# Substitutions in a minibinder against an ArsR family transcriptional regulator

The binder covers a mostly helical surface of an ArsR family transcriptional regulator, where leucines and aromatic side chains lie among charged residues. All structures and binding outcomes here are computational estimates, and none has been measured.

Target sequence: MGDHTSLSLSDDEVDRIFRALADATRRDIVRRTLTEEITVSALAAAYQMSFAAVQKHVSVLESAGLVNKNPQGRERLVRGNPDTLRKAQLLLDQYEELWRRRIDRLDALLAGDPNGDPAGGPPEDPATPGSP

Starting minibinder: DSLKEVLDELEKRYVAIIEAYKRGDDLDDVKKLHQSMLIYAAKHIVRFIKLLGNDSYEPKFLNQ

Folding the sequences together gives this model.
Amino acid sequence: MGDHTSLSLSDDEVDRIFRALADATRRDIVRRTLTEEITVSALAAAYQMSFAAVQKHVSVLESAGLVNKNPQGRERLVRGNPDTLRKAQLLLDQYEELWRRRIDRLDALLAGDPNGDPAGGPPEDPATPGSP
Amino acid sequence: DSLKEVLDELEKRYVAIIEAYKRGDDLDDVKKLHQSMLIYAAKHIVRFIKLLGNDSYEPKFLNQ
Repeated sequence: MGDHTSLSLSDDEVDRIFRALADATRRDIVRRTLTEEITVSALAAAYQMSFAAVQKHVSVLESAGLVNKNPQGRERLVRGNPDTLRKAQLLLDQYEELWRRRIDRLDALLAGDPNGDPAGGPPEDPATPGSP
Repeated sequence: DSLKEVLDELEKRYVAIIEAYKRGDDLDDVKKLHQSMLIYAAKHIVRFIKLLGNDSYEPKFLNQ
């Protein structure tokens, strides 16, 4: 296991990130705020939502490390955190690679199945002796 | 569903397929479990990757 060592994120932090990104409005907030800082009031106007509703979204994003709020006068500027997204992407790349290998192994196993393969032996471990 | 929950479910399904194969279960049943796991993996892993903005991702394990 080396997933959190590779990414510097705990499993809990990663789960928080993806829960935060499950909502389409929150995804759009992150995208908009990666290129510029935007006030909560401007976001509320853009989505035609109350300030309170946008504040809830921003709070979920901030808790996940996906945005930061910086004061500017009486308002808060929301800015997306690209480092958090990059770390999450690296973790998913590692999981994709793991699952791609497992799925390829299963595809090969089932394609060379005993129905058509008289040389098939009992499987022992993930690296069956008759497989490369 | 959290990422951890998705990965735990994938592991559970992977182990179940390997065990069914080792027991000599009906191959059609094992292939159905495999196909179900592929659909589950594609639904959730692709969703997470696209949530991070990688719209160009194509999951080879689904022929997409």

Each candidate makes substitutions in the reference, the best binder so far, which is initially the starting design.

## Lys4Arg

Binder Lys4, in the first helix, makes a backbone hydrogen bond to target Asp15. Should arginine replace it?

Result: Optional; predicted binding seems unaffected. Arg4 keeps the bond and adds a salt bridge to Asp15, perhaps worth little in competition with water. Lys4 stays.

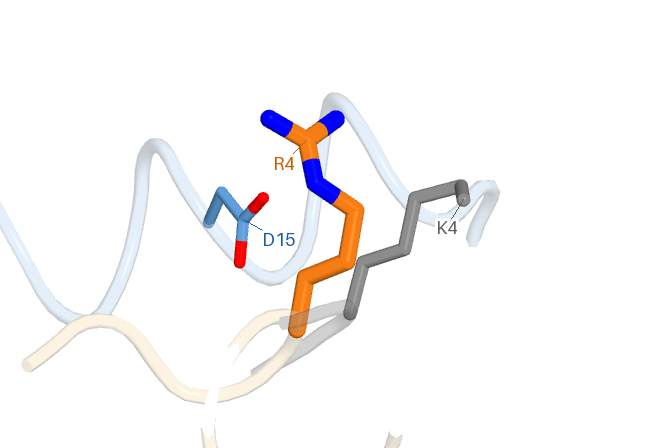
Lys4Arg beside target Asp15, with the old side chain gray, the new one orange and target residues blue. Each close-up shows one of several predicted models, with close polar atoms joined by dashes; the text counts only contacts that most of the models share.

## Phe48Met

Binder Phe48, in the second helix, rests against target Phe18 and Leu92. Would methionine bind better or worse?

Result: Worse than the reference, by prediction. The variant cannot be placed reliably; a flexible chain probably fills this hydrophobic patch less well than a ring.

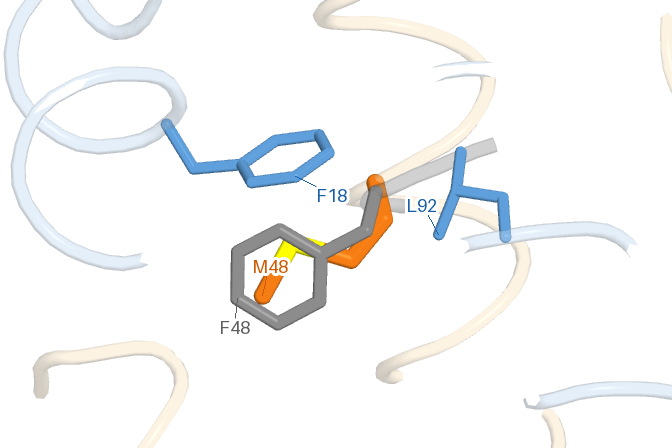
Phe48Met with target Phe18 and Leu92.

## Tyr21Phe

Binder Tyr21, in the first helix, meets target Leu109. Does phenylalanine make the binder less sticky?

Result: No, it is predicted to be about equally sticky. The ring still meets Leu109, suggesting that the hydroxyl is dispensable. Tyr21 stays.

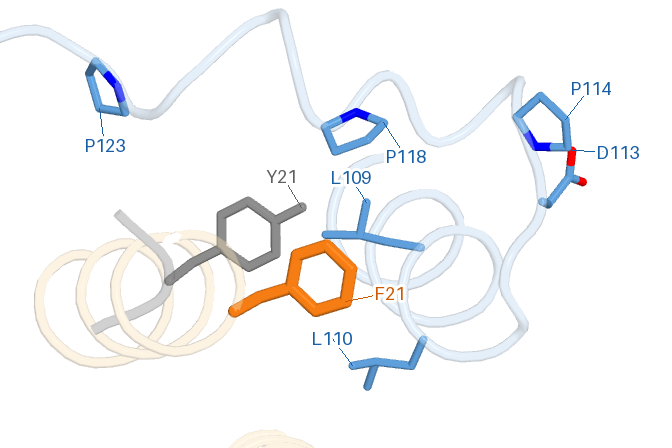
Tyr21Phe near target Leu109, Leu110 and Asp113.

## Tyr14Phe

Binder Tyr14, in the first helix, lies against target Trp99, Arg102 and Leu106. Is phenylalanine worth adopting?

Result: Optional; computed binding is about the same. The ring keeps these partners, though binder Leu52 loses contact with target Leu92. The reference stands.

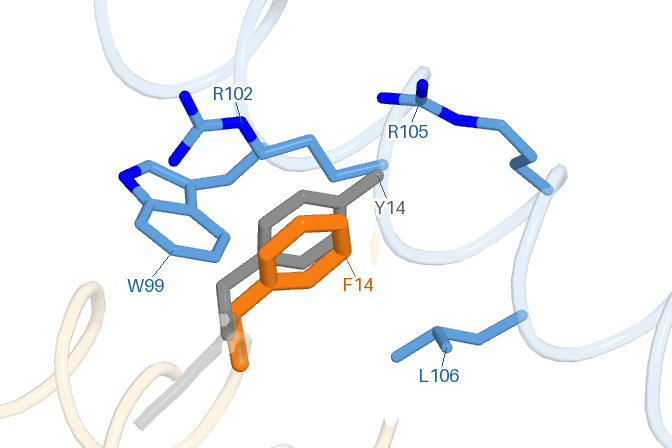
Tyr14Phe among target Trp99, Arg102, Arg105 and Leu106.

## Leu27Arg

Binder Leu27, in the second helix, only grazes target Leu110. Would arginine bind better or worse?

Result: Neither; predicted binding is similar. Arg27 hydrogen-bonds to the backbone of Leu110, probably too peripherally to matter. Leu27 stays.

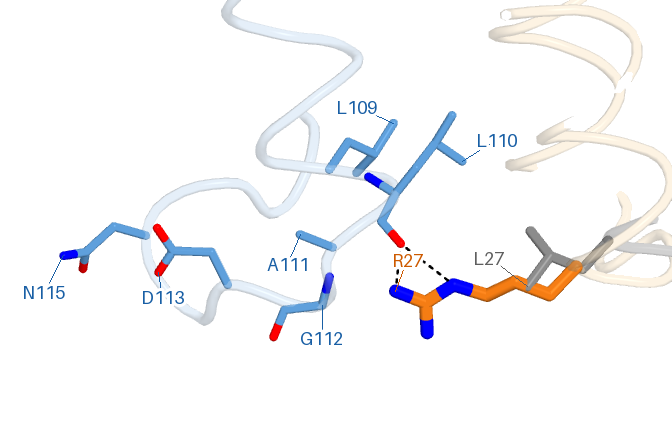
Leu27Arg near target Leu109, Leu110 and Asp113.

## Leu52His

Binder Leu52, in the second helix, nestles among target Phe18, Ala88, Gln89 and Leu92. Does histidine make the binder less sticky?

Result: Yes, less sticky in the prediction. No dependable arrangement emerges, but a polar ring plausibly suits this largely nonpolar pocket poorly.

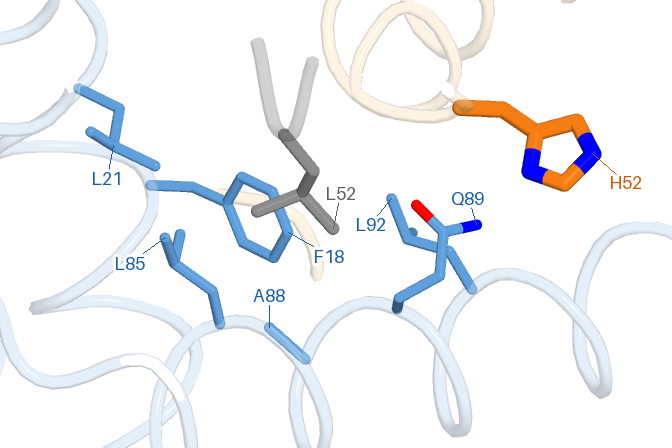
Leu52His laid onto the reference pose, near target Phe18, Ala88, Gln89 and Leu92.

## Ser2Gly

Binder Ser2, just before the first helix, brushes target Asp15 and Arg19. Should glycine go forward?

Result: No; it is predicted to undermine binding. The variant's placement is uncertain, and such faint contacts do not explain the loss. Glycine may loosen the start of the helix.

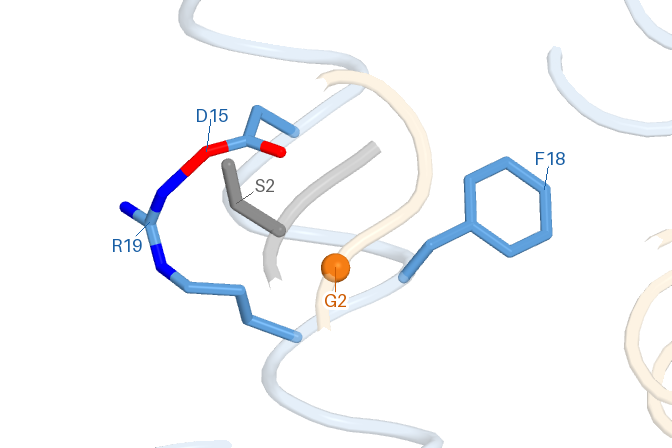
Ser2Gly with target Asp15, Phe18 and Arg19.

## Leu7Pro + Leu10Asn + Leu27Lys + Leu38Pro

Binder Leu7, Leu10 and Leu38 contact target Tyr95, Trp99 and Ile103 respectively, while Leu27 skims target Leu110. Would replacing all four help or hurt?

Result: Predicted binding is far worse, with no reliable complex. A proline in each helix probably disrupts backbone hydrogen bonding, though no single substitution can be blamed.

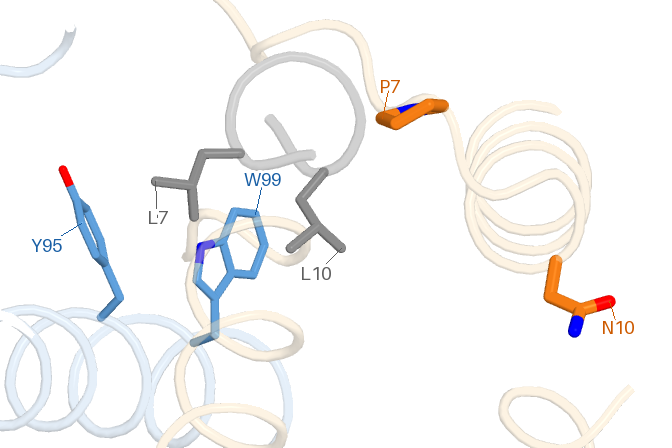
Leu7Pro and Leu10Asn laid onto the reference pose, with target Tyr95 and Trp99.

## Leu52Phe

Binder Leu52 occupies the pocket lined by target Phe18, Ala88, Gln89 and Leu92. Does phenylalanine weaken the grip?

Result: Yes, the modelled grip is weaker, and the pose is uncertain. Since histidine also loses, the pocket seems to need leucine's shape as well as its hydrophobicity.

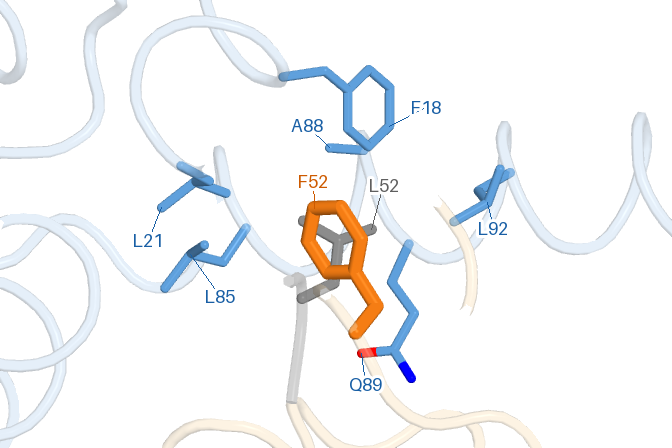
Leu52Phe among target Phe18, Leu85, Ala88 and Leu92.

## Ile18Phe

Binder Ile18, in the first helix, touches target Leu106. Should phenylalanine take its place?

Result: Optional; predicted binding hardly moves. The ring trades Leu106 for target Leu109, Pro122 and Pro123, apparently an even exchange. Ile18 stays.

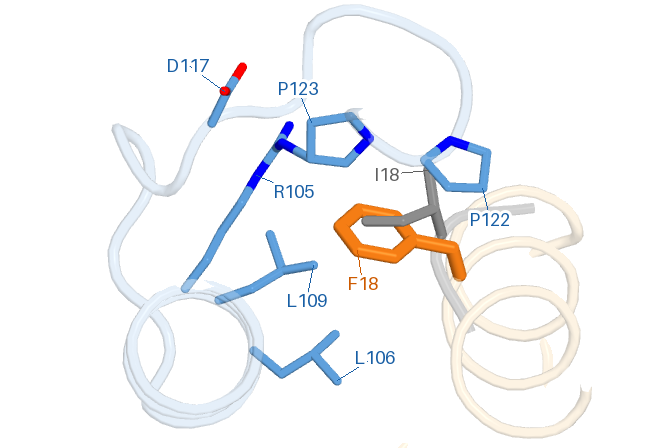
Ile18Phe near target Leu106, Leu109, Pro122 and Pro123.

## Phe48Glu

Binder Phe48 covers target Phe18 and Leu92. Would glutamate bind better or worse?

Result: Far worse than the reference, as computed. No trustworthy pose results; burying a charge against nonpolar side chains is probably costlier than methionine's imperfect fit.

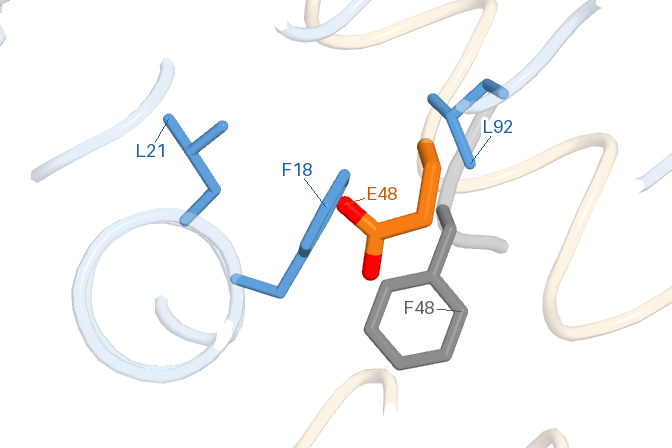
Phe48Glu with target Phe18, Leu21 and Leu92.

## Ile45Phe

Binder Ile45, in the second helix, has no consistent target partner. Does phenylalanine make the binder less sticky?

Result: No, it is predicted to become far stickier, and this candidate becomes the reference. Phe45 reaches target Leu92, Tyr95, Glu96 and Trp99, probably filling space that isoleucine leaves empty.

The binder also shifts. Its Glu11 gains target Trp99, its Tyr21 gains target Leu110, and its Leu3 leaves target Leu92. Binder His34 moves its hydrogen bond from target Asp107 to the backbone of target Ile103.

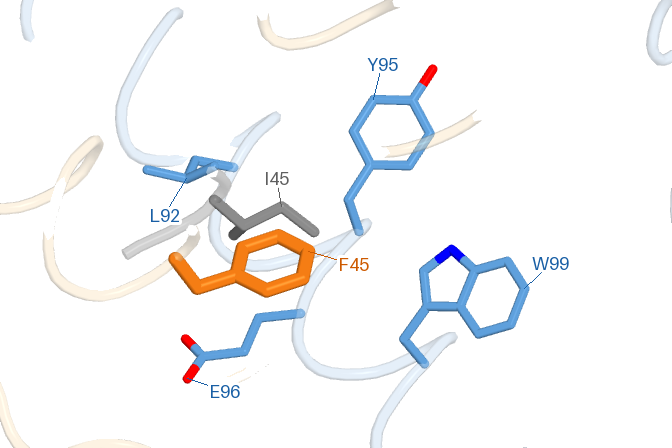
Ile45Phe with target Leu92, Tyr95, Glu96 and Trp99.

## Ser2Thr + Lys22Thr + Leu38Lys + Lys60Arg

Binder Ser2 grazes target Asp15, Lys22 has no regular partner, Leu38 meets target Ile103, and loop residue Lys60 forms a salt bridge and backbone hydrogen bond with target Glu96. Should this set go forward?

Result: Yes; it is predicted to boost binding, and all four enter the reference. Lys38 keeps Ile103 and adds a salt bridge to target Asp107, Thr2 settles against Asp15, Thr22 stays unengaged, and Arg60 releases Glu96. Among other adjustments, binder His34 regains its bond to Asp107. Lysine's long stem and positive tip plausibly suit position 38, but its contribution is not isolated.

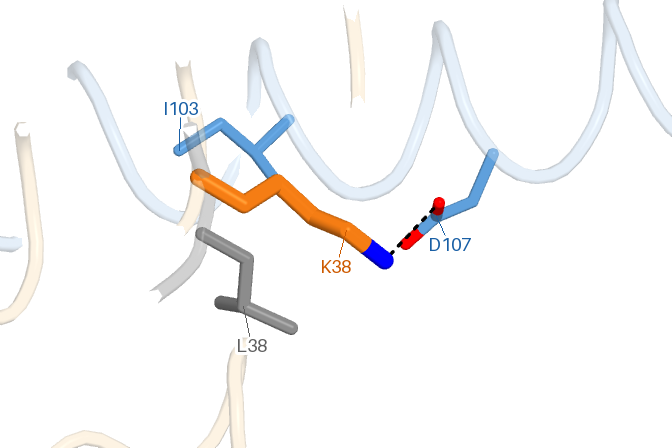
Leu38Lys with target Ile103 and Asp107.

## Leu10Phe + Glu11Ile + Phe48Ile + Tyr57Thr

Binder Leu10 touches target Trp99, Glu11 pairs with target Arg102, Phe48 covers target Phe18 and Leu92, and Tyr57 hydrogen-bonds to target Glu96. Would this candidate bind better or worse?

Result: Far worse by prediction, with no convincing placement. Losing the Phe48 ring fits earlier results, and removing the salt bridge and tyrosine may add to the cost.

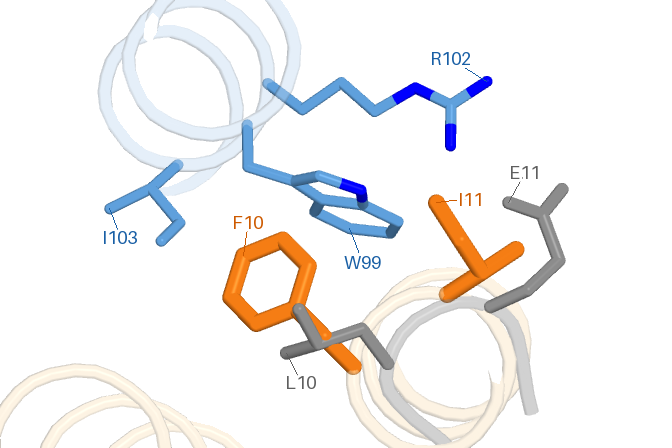
Glu11Ile and Leu10Phe laid onto the reference pose, with target Trp99, Arg102 and Ile103.

## Thr2Ser + Leu7Asp + Thr22Lys + Met37Leu

Binder Thr2 contacts target Asp15, Leu7 contacts target Tyr95, Thr22 is unengaged, and Met37 brushes target Trp99, Ile103 and Leu106. Does this set reduce stickiness?

Result: No, computed stickiness is about equal, so the reference stands. Asp7 keeps Tyr95 and hydrogen-bonds to Trp99, Leu37 rests on Ile103, and Ser2 eases off Asp15. Gains and losses here and elsewhere may cancel.

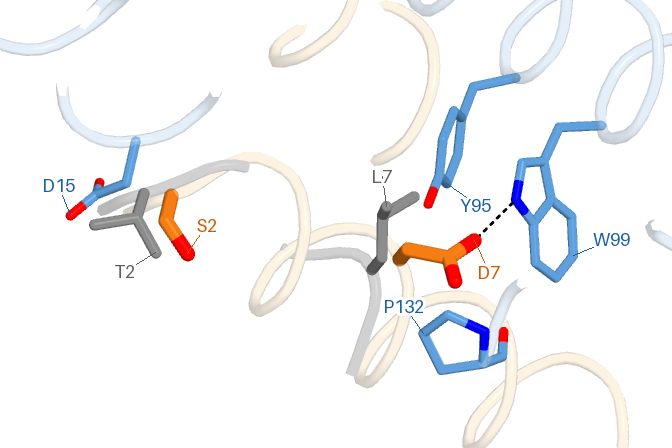
Leu7Asp and Thr2Ser near target Asp15, Tyr95 and Trp99.

## Ile49Tyr

Binder Ile49, in the second helix, leans on target Leu92. Should tyrosine be adopted?

Result: Yes; predicted binding improves, and Tyr49 joins the reference. It keeps Leu92, reaches target Glu96 and hydrogen-bonds to target Asp93. A hydroxyl-tipped ring seems to suit this border between nonpolar and acidic surface, even though binder Leu3 and Leu52 lose some contacts.

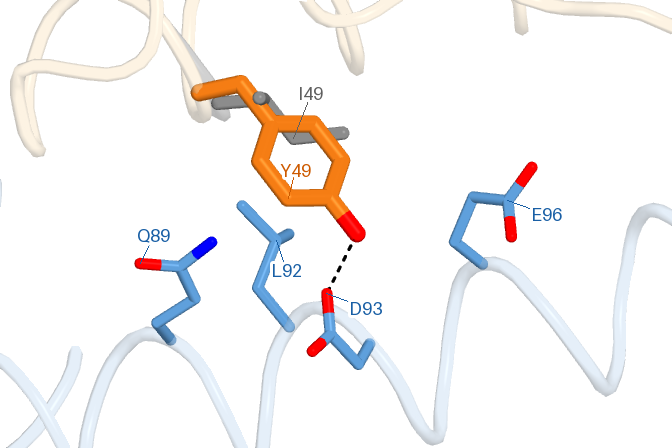
Ile49Tyr with target Gln89, Leu92, Asp93 and Glu96.

## Ile17Leu

Binder Ile17, in the first helix, touches target Leu106. Would leucine bind better or worse?

Result: Neither, according to the prediction. Leucine keeps the contact, so branching seems unimportant here. Ile17 stays.

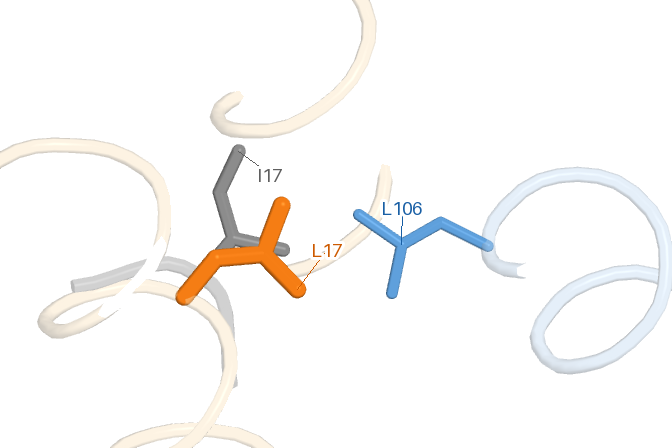
Ile17Leu beside target Leu106.

## Leu3Tyr + Leu7Val + His34Asn + Leu51Glu

Binder Leu3 meets target Val14 and Phe18, and Leu7 meets target Tyr95. Binder His34 contacts target Ile103, Leu106, Asp107 and Leu110, while binder Leu51 touches target Phe18, Leu21 and Arg27. Do these substitutions loosen the hold?

Result: No, the modelled hold is similar, and none is kept. Tyr3 and Val7 retain their partners, Asn34 loses Ile103 but still bonds to Asp107, and Glu51 trades Arg27 for target Ala22. Preserving most contacts may explain the tolerance.

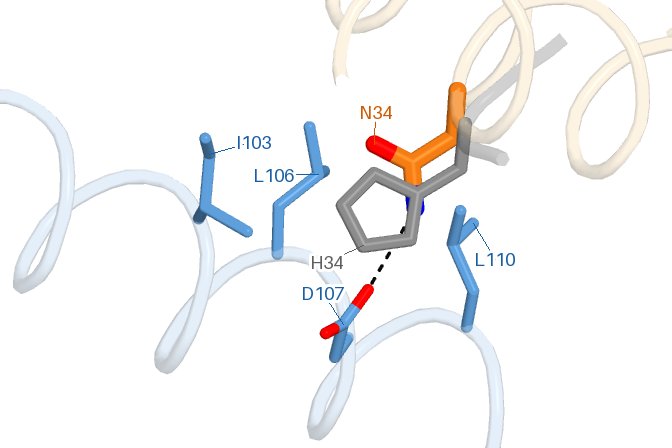
His34Asn with target Ile103, Leu106, Asp107 and Leu110.

## Leu10Pro

Binder Leu10, within the first helix, lies against target Trp99. Should proline go forward?

Result: No; it is predicted to undermine binding severely. Pro10 still touches Trp99, as binder Met37 now does, so contacts do not explain the loss. Proline lacks a backbone amide hydrogen and probably destabilizes the helix.

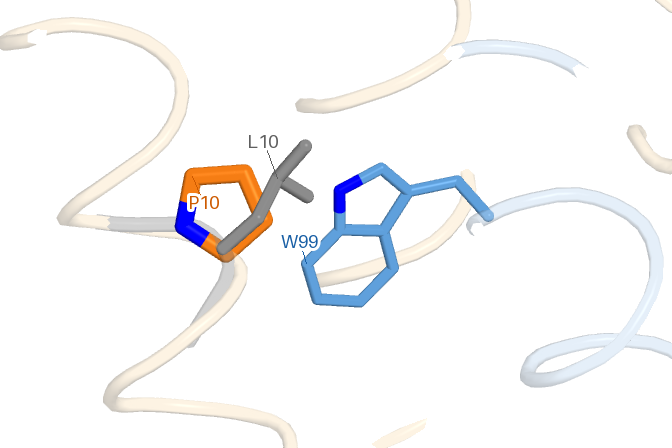
Leu10Pro beside target Trp99.

## What the target wants

The best design carries Ser2Thr + Lys22Thr + Leu38Lys + Ile45Phe + Ile49Tyr + Lys60Arg and is predicted to bind far better than the start.

Final sequence: DTLKEVLDELEKRYVAIIEAYTRGDDLDDVKKLHQSMKIYAAKHFVRFYKLLGNDSYEPRFLNQ

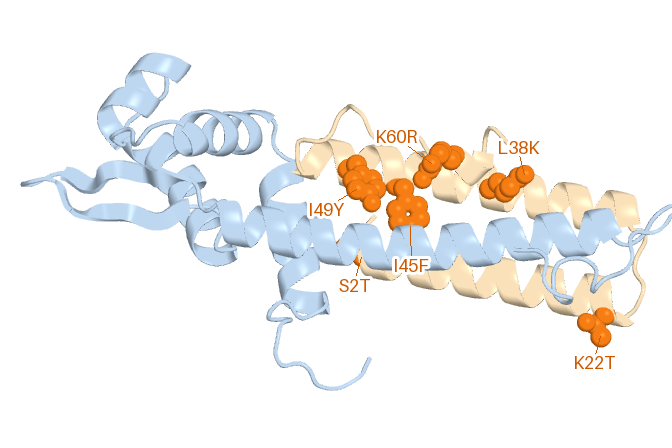
The final complex, with the target pale blue, the binder pale orange and side chains that differ from the start as orange spheres.

The predictions favor a hydrophobic cluster on the binder's second helix: Phe45 against target Leu92, Tyr95 and Trp99, with Phe48 and Leu52 over target Phe18 and Leu92. Beside it they favor side chains that combine packing with a polar tip, namely Tyr49 toward target Asp93 and, less certainly, Lys38 toward target Asp107.

On the first helix, binder Leu10 and a ring at position 14 cover target Trp99, while binder Glu11 pairs with target Arg102. Conservative changes at binder positions 14, 17 and 21 make little predicted difference, as do extra polar bonds at 4 and 27. The predictions disfavor losing the ring at 48, adding one at 52, glycine at 2, and proline within the helices.